Tuning a nanobody against a bacterial DUF4258 protein

The target is a bacterial DUF4258 domain-containing protein, possibly just one domain of it: MHSHRFDRPIRITAHARNRMIERGIDEILLQDLIETGEVRHKDDRRLWIAKCYPQRNDNLVCAAAALESALVIKTLMHHFSWEKKP

The starting binder is a 118-residue nanobody: QVQLQESGGGLVQPGGSLRLSCAASGSTSGIIMMGWYRQVPGKERELVATIYRNGKTRFADSARGRFTISRGNAKNTVYLQMNNLKPEDTAVYYCWSDTYRGRYTQTWGQGTQVTVSS

Here is the predicted structure of the unmutated complex.
Amino acid sequence: MHSHRFDRPIRITAHARNRMIERGIDEILLQDLIETGEVRHKDDRRLWIAKCYPQRNDNLVCAAAALESALVIKTLMHHFSWEKKP
Amino acid sequence: QVQLQESGGGLVQPGGSLRLSCAASGSTSGIIMMGWYRQVPGKERELVATIYRNGKTRFADSARGRFTISRGNAKNTVYLQMNNLKPEDTAVYYCWSDTYRGRYTQTWGQGTQVTVSS
Repeated sequence: MHSHRFDRPIRITAHARNRMIERGIDEILLQDLIETGEVRHKDDRRLWIAKCYPQRNDNLVCAAAALESALVIKTLMHHFSWEKKP
Repeated sequence: QVQLQESGGGLVQPGGSLRLSCAASGSTSGIIMMGWYRQVPGKERELVATIYRNGKTRFADSARGRFTISRGNAKNTVYLQMNNLKPEDTAVYYCWSDTYRGRYTQTWGQGTQVTVSS
């Protein structure tokens, strides 16, 4: 997987993969989330990427990620709200 | 730091075409992608099309095959060519950019109305 937005490979941790399985998030949805979602930073290297998927009942979908030599996807959240971040 | 100015919206009949323009000004060297979202009142904004610095493009399913996105020669202007317009395409269209200057930040234009009605 590669991100054109972040110009680097995407690396998914084992924890994030488990969350993807639990929450019905496949790599196609994750790729779309990374390339088009709203980004907000926790600090210079850590960020959240969130988006609404109208066909889902558990919005927003959010990835927590770190900027390294890859974009490292640390976890996936659902029922996410920008007002009450995890 | 980045300002976005849309133009080209208006009223058009079903099956018609419009070309939207978005000009970026200010600190434009950090722009990594530009694109278009649209919003119908009472709904969340949805992606229409994106163009990346490297020229790759991405489209929503609803726009694929009918819309194209391109850059002007100076690369600070982005165009959305909308063909075979349908009433469902009626929305406010927002230009959008993503900028990296130590952090990724997003900038939105003011929006331009597109109305598709007979």

On the target, the site spans a loop from His4 to Arg8, helix residues Glu35 and Thr36, strand residues including Val39, His41, Asp43 and Leu67, and loop residues Asp44, Cys52 and Pro54. The nanobody meets it with all three CDR loops and part of its framework. Numbering runs sequentially along each chain, without an antibody scheme.

All structures and binding outcomes here are computed predictions, not measurements. Each trial makes a mutation in the reference, the best design so far, and is compared with it.

The first trial is Y104P, in CDR3, and the modelled interface deteriorates sharply. The binder's Tyr104 lies against the target's Phe6, Val39, His41 and Leu67, and its backbone hydrogen-bonds to His41. With proline, no reliable complex is predicted. Proline lacks both the aromatic ring and a backbone NH, so it probably undermines the packing and the backbone pairing together.

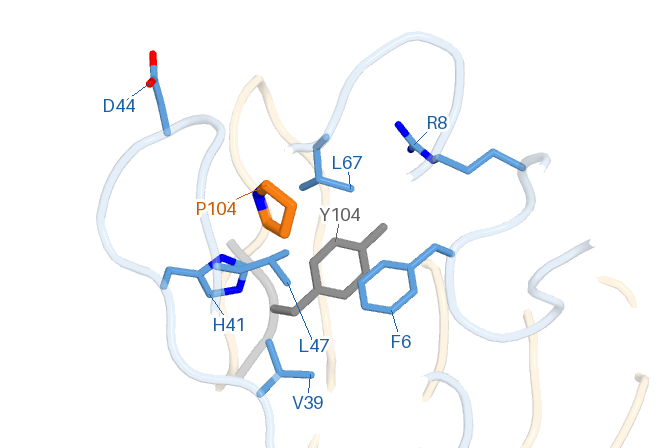
Y104P near target Phe6, Val39, His41 and Leu67, with the old side chain gray, the new one orange and target residues blue. Here and below, any dashes link polar atoms that lie close in one sampled model; the text counts only contacts that most of the models share.

D98E, also in CDR3, brings a large predicted gain. Both aspartate and glutamate form a salt bridge with the target's Arg5, while the binder's Gln106 loses a hydrogen bond to the target's Val39 backbone. The contacts alone do not explain the gain, though the extra methylene may let the carboxylate reach Arg5 with less strain. D98E joins the reference.

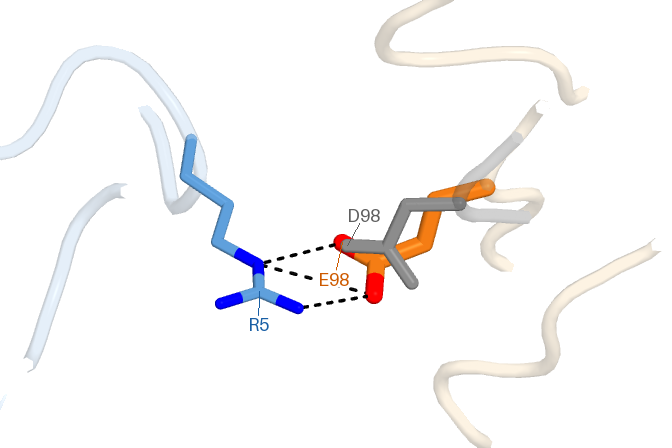
D98E with target Arg5.

With Y104R, the design is predicted to bind much more weakly. Arginine keeps the backbone bond to the target's His41 and still touches Phe6, but loses Leu67 and brings a positive charge close to the target's Arg8. The binder's Ile32 also loses contact with Arg5. Charge repulsion and poorer hydrophobic packing are the likely costs.

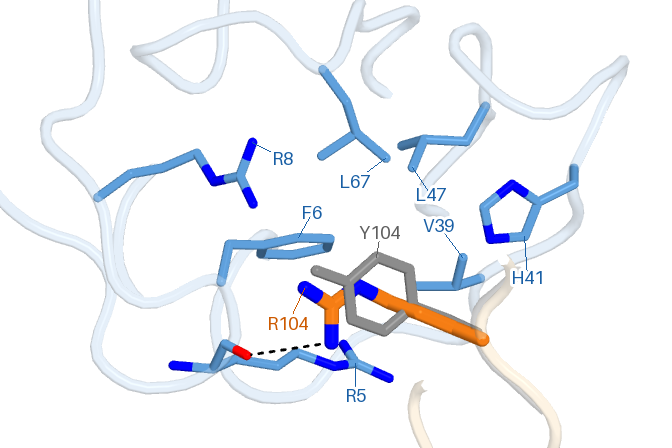
Y104R among target Phe6, Arg8, His41 and Leu67.

Y104F comes out behind in the prediction. Phenylalanine retains tyrosine's contacts and adds the target's Leu47, although the binder's Arg103 slips away from the target's Asp43. The ring's own contacts do not account for the loss. Since the hydroxyl is the only chemical difference, it appears to contribute something, and Tyr104 stays.

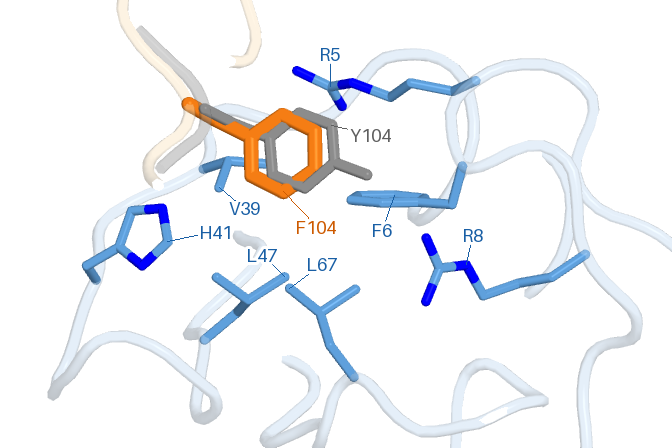
Y104F among target Phe6, His41, Leu47 and Leu67.

In CDR2, N54R leaves the modelled interface essentially unchanged. The binder's Asn54 hydrogen-bonds to the target's His4, whereas arginine rests against Asp7 and forms a salt bridge with it. One polar interaction seems to replace another of similar worth, and the reference keeps asparagine.

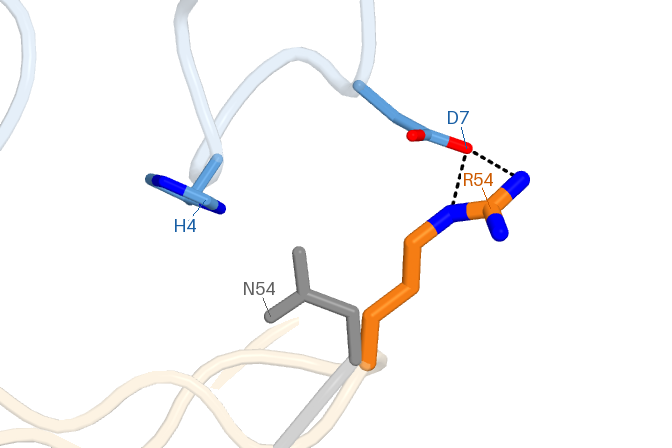
N54R with target His4 and Asp7.

Back in CDR3, R103L produces a large predicted loss. The binder's Arg103 lies along the target's His41 and Asp43 and makes a salt bridge with Asp44. Leucine still touches His41 and Asp44 but cannot pair with a charge, which probably makes it a poor partner for this acidic patch. The binder's Arg58 also loses contact with the target's Asp32.

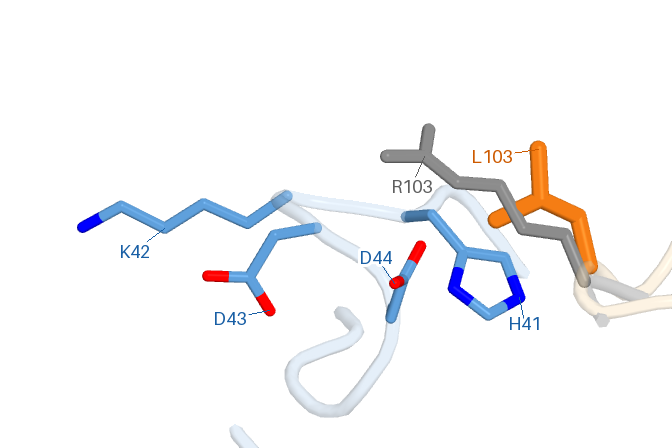
R103L with target His41, Asp43 and Asp44.

N54L is predicted to bind more weakly. Leucine gives up the hydrogen bond to the target's His4 and only grazes Asp7. The binder's neighboring Arg53 gains a salt bridge with Asp7, apparently without making up the difference. Together with N54R, this suggests that position 54 prefers a polar side chain in this reference.

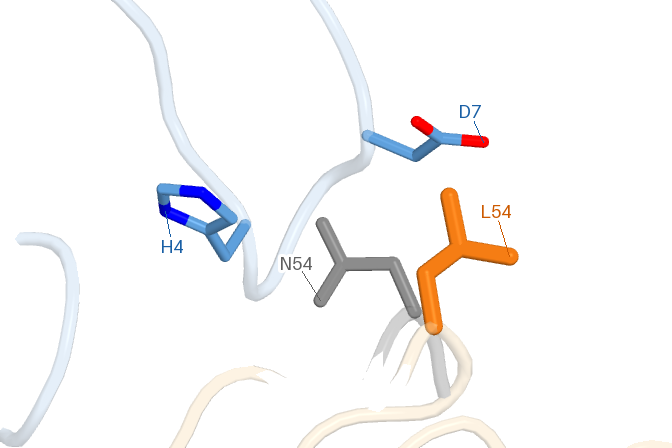
N54L with target His4 and Asp7.

Y52W, in CDR2, falls far behind in the prediction. The binder's Tyr52 sits against the target's His4 and Arg5 and hydrogen-bonds to the backbone of Glu35. The tryptophan variant yields no trustworthy binding arrangement. Its wider ring may not fit, and it lacks tyrosine's hydroxyl.

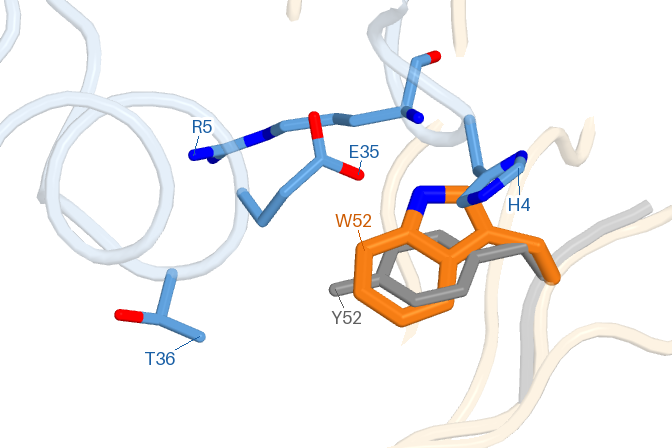
Y52W overlaid on the reference pose, with target His4, Arg5 and Glu35.

With Y52R, the modelled interface improves. Arginine gives up the bond to the target's Glu35, but hydrogen-bonds to the backbone of His4 and Arg5 and lies against His4 and Asp7. A flexible side chain rich in hydrogen-bond donors plausibly suits this loop's backbone carbonyls and nearby acid.

The surroundings shift too. The binder's Glu44, Arg58 and Glu98 gain packing against the target's Cys52, His4 and Arg5 respectively, while its Asn54 and Lys56 let go of His4 and its Ile32 leaves Arg5. The reference now carries Y52R+D98E.

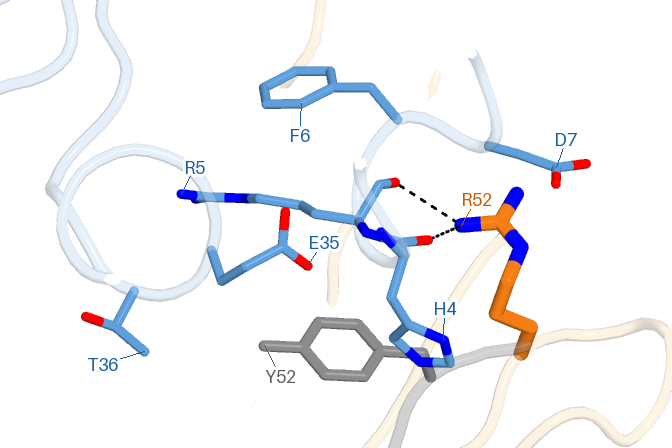
Y52R with target His4, Arg5, Asp7 and Glu35.

R58Q, further along CDR2, gives a steep predicted loss. The binder's Arg58 contacts the target's His4 and Glu35, and with glutamine the complex can no longer be placed with confidence. Glutamine is shorter and neutral, so reach, charge or both may matter.

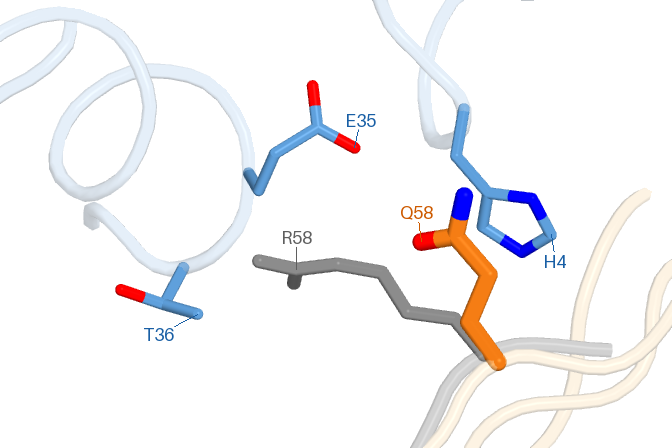
R58Q overlaid on the reference pose, with target His4 and Glu35.

R58I is also predicted to bind far more weakly. Isoleucine keeps contact with the target's His4 but not with Glu35. This suggests that touching His4 is not enough, and that a long, positive side chain extending toward the acidic helix residue serves better.

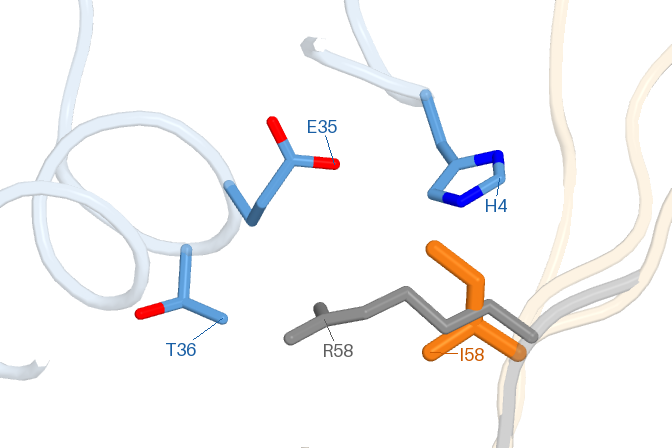
R58I with target His4 and Glu35.

E98Q makes the modelled interface deteriorate greatly. The binder's Glu98 both leans against the target's Arg5 and forms a salt bridge with it, while glutamine makes only a glancing contact. The two side chains are nearly the same size, so the negative charge is very likely what holds this pair together.

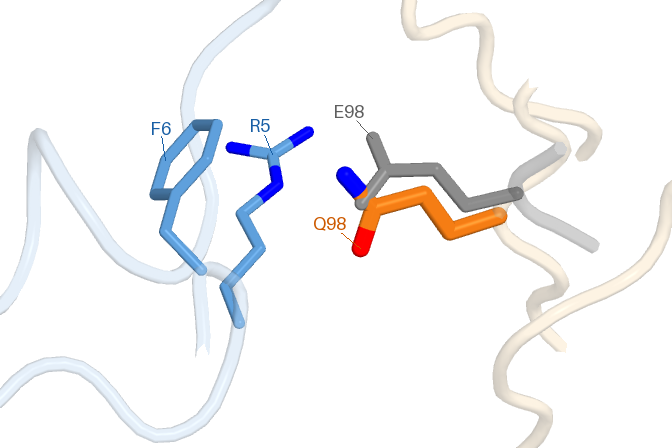
E98Q with target Arg5 and Phe6.

Q106Y, in CDR3, comes out far behind in the prediction. The binder's Gln106 only brushes the target's Arg5 and Val39, yet tyrosine leaves no dependable model of the complex. Such light contacts do not explain the loss; the ring may crowd the interface or disturb the loop.

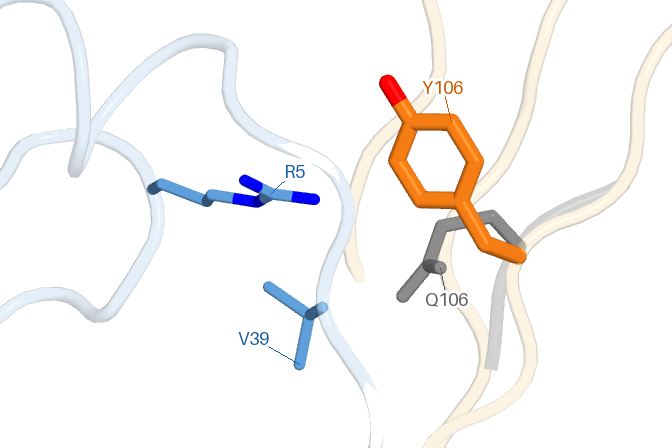
Q106Y overlaid on the reference pose, with target Arg5 and Val39.

For R103K, the predicted loss is large. Lysine still touches the target's His41, but loses the contact with Asp43 and the salt bridge with Asp44. Elsewhere, the binder's Glu44 leaves the target's Cys52, and Tyr104 loses a hydrogen bond that it makes to the target's Arg8 in this reference. Positive charge alone is evidently insufficient, and arginine's reach and flat guanidinium group probably matter.

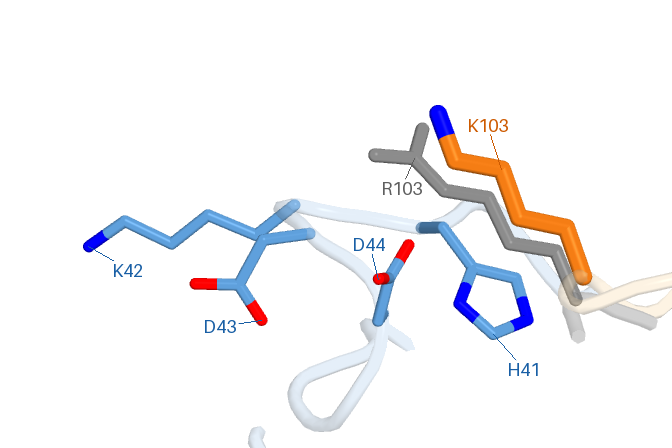
R103K with target His41, Asp43 and Asp44.

W96Y, at the base of CDR3, is predicted to weaken binding greatly. The binder's Trp96 hardly reaches the target's Arg5, but the tyrosine variant has no convincing docked structure. Target contacts offer little explanation. Tryptophan may instead support the shape of the binding loops.

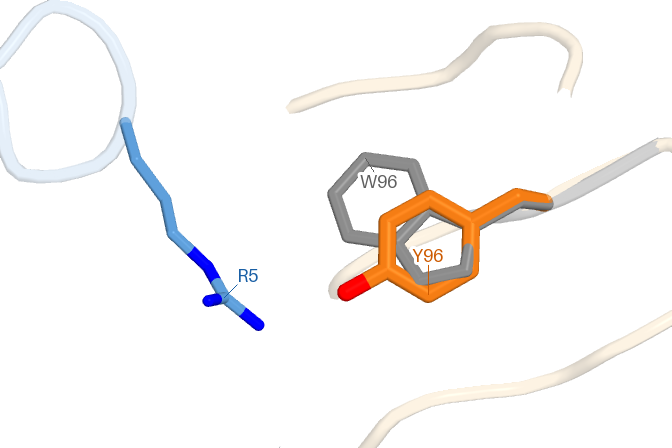
W96Y overlaid on the reference pose, with target Arg5.

I32T, in CDR1, comes out ahead in the prediction. Neither isoleucine nor threonine makes a consistent contact with the target at this stage, so the contacts leave the gain unexplained. A smaller, more polar residue may simply suit the loop. The reference becomes I32T+Y52R+D98E.

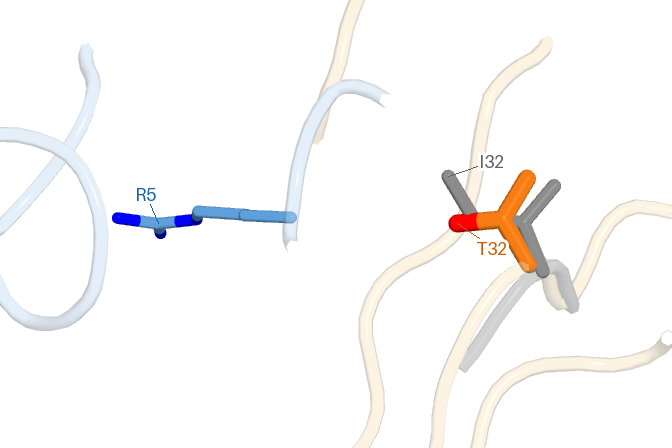
I32T with target Arg5.

Next door, M33D causes a severe predicted loss. The binder's Met33 rests against the target's Arg5, and with aspartate no reliable complex emerges. An acid might seem a natural partner for arginine, but the binder's Glu98 already fills that role. Aspartate probably removes useful nonpolar packing and may add an unwelcome second negative charge.

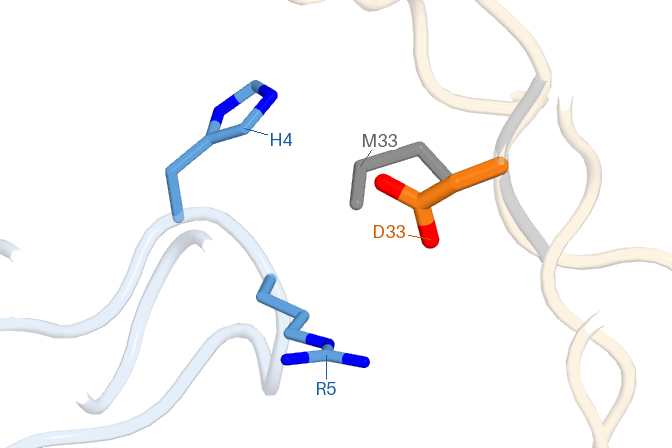
M33D overlaid on the reference pose, with target His4 and Arg5.

With R52G, the modelled interface deteriorates markedly. In this reference, the binder's Arg52 hydrogen-bonds to the backbone of the target's His4 and Arg5 and also forms a salt bridge with Asp7. Glycine keeps no lasting contact. The binder's Thr50 and Arg58 lose His4, and its Glu44 loses the target's Pro54. New contacts from the binder's Lys56 to His4 and Arg58 to Asp32 do not compensate, suggesting that Arg52 anchors this side of the interface.

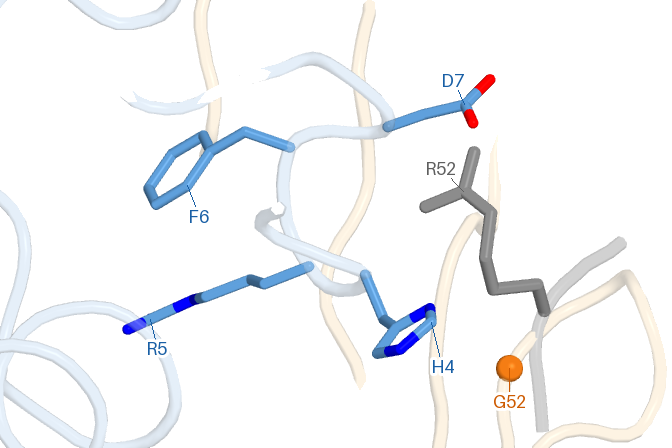
R52G with target His4, Arg5 and Asp7.

R58E is predicted to bind much more weakly. The binder's Arg58 contacts the target's His4 and Glu35, whereas the glutamate variant gives no credible arrangement. Repulsion from Glu35 is plausible, but neutral replacements also fare badly, so losing arginine may itself be enough.

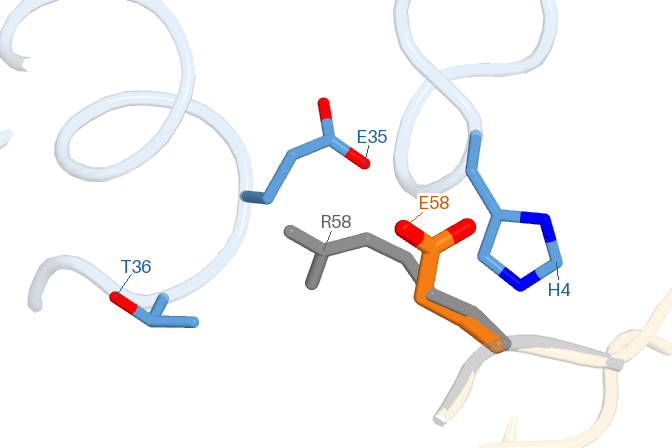
R58E overlaid on the reference pose, with target His4 and Glu35.

The best design overall is I32T+Y52R+D98E, which has a confidently modelled interface and is predicted to bind much more tightly than the starting nanobody: QVQLQESGGGLVQPGGSLRLSCAASGSTSGITMMGWYRQVPGKERELVATIRRNGKTRFADSARGRFTISRGNAKNTVYLQMNNLKPEDTAVYYCWSETYRGRYTQTWGQGTQVTVSS

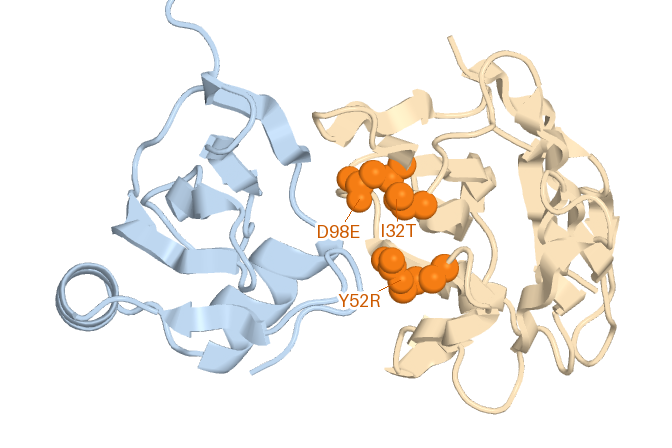
The final complex, with the target pale blue, the binder pale orange and the side chains changed by I32T+Y52R+D98E as orange spheres.

Against this target, the predictions favor a binder that grips the loop from His4 to Asp7. The binder's position 52 does best with arginine, which bonds to that loop's backbone and pairs with Asp7. The target's Arg5 is best met by a long acid at position 98, with Met33 alongside. The binder's Arg58 spans the target's His4 and Glu35.

On the strand side, the predictions favor arginine at binder position 103 for the target's Asp43 and Asp44. Position 104 prefers tyrosine, which fits against Phe6, His41 and Leu67 and hydrogen-bonds to Arg8 and, through its backbone, to His41. Lesser preferences include threonine over isoleucine at 32 and, as tested alongside Tyr52, a polar residue at 54.

The changes to avoid, according to the predictions, are neutralizing position 98, replacing Arg58 or Arg103 (the latter even with lysine), placing proline or a positive charge at 104, tryptophan or glycine at 52, and aspartate at 33. Trp96 and Gln106 are also best kept, since tyrosine at either is predicted to be costly despite how lightly they touch the target.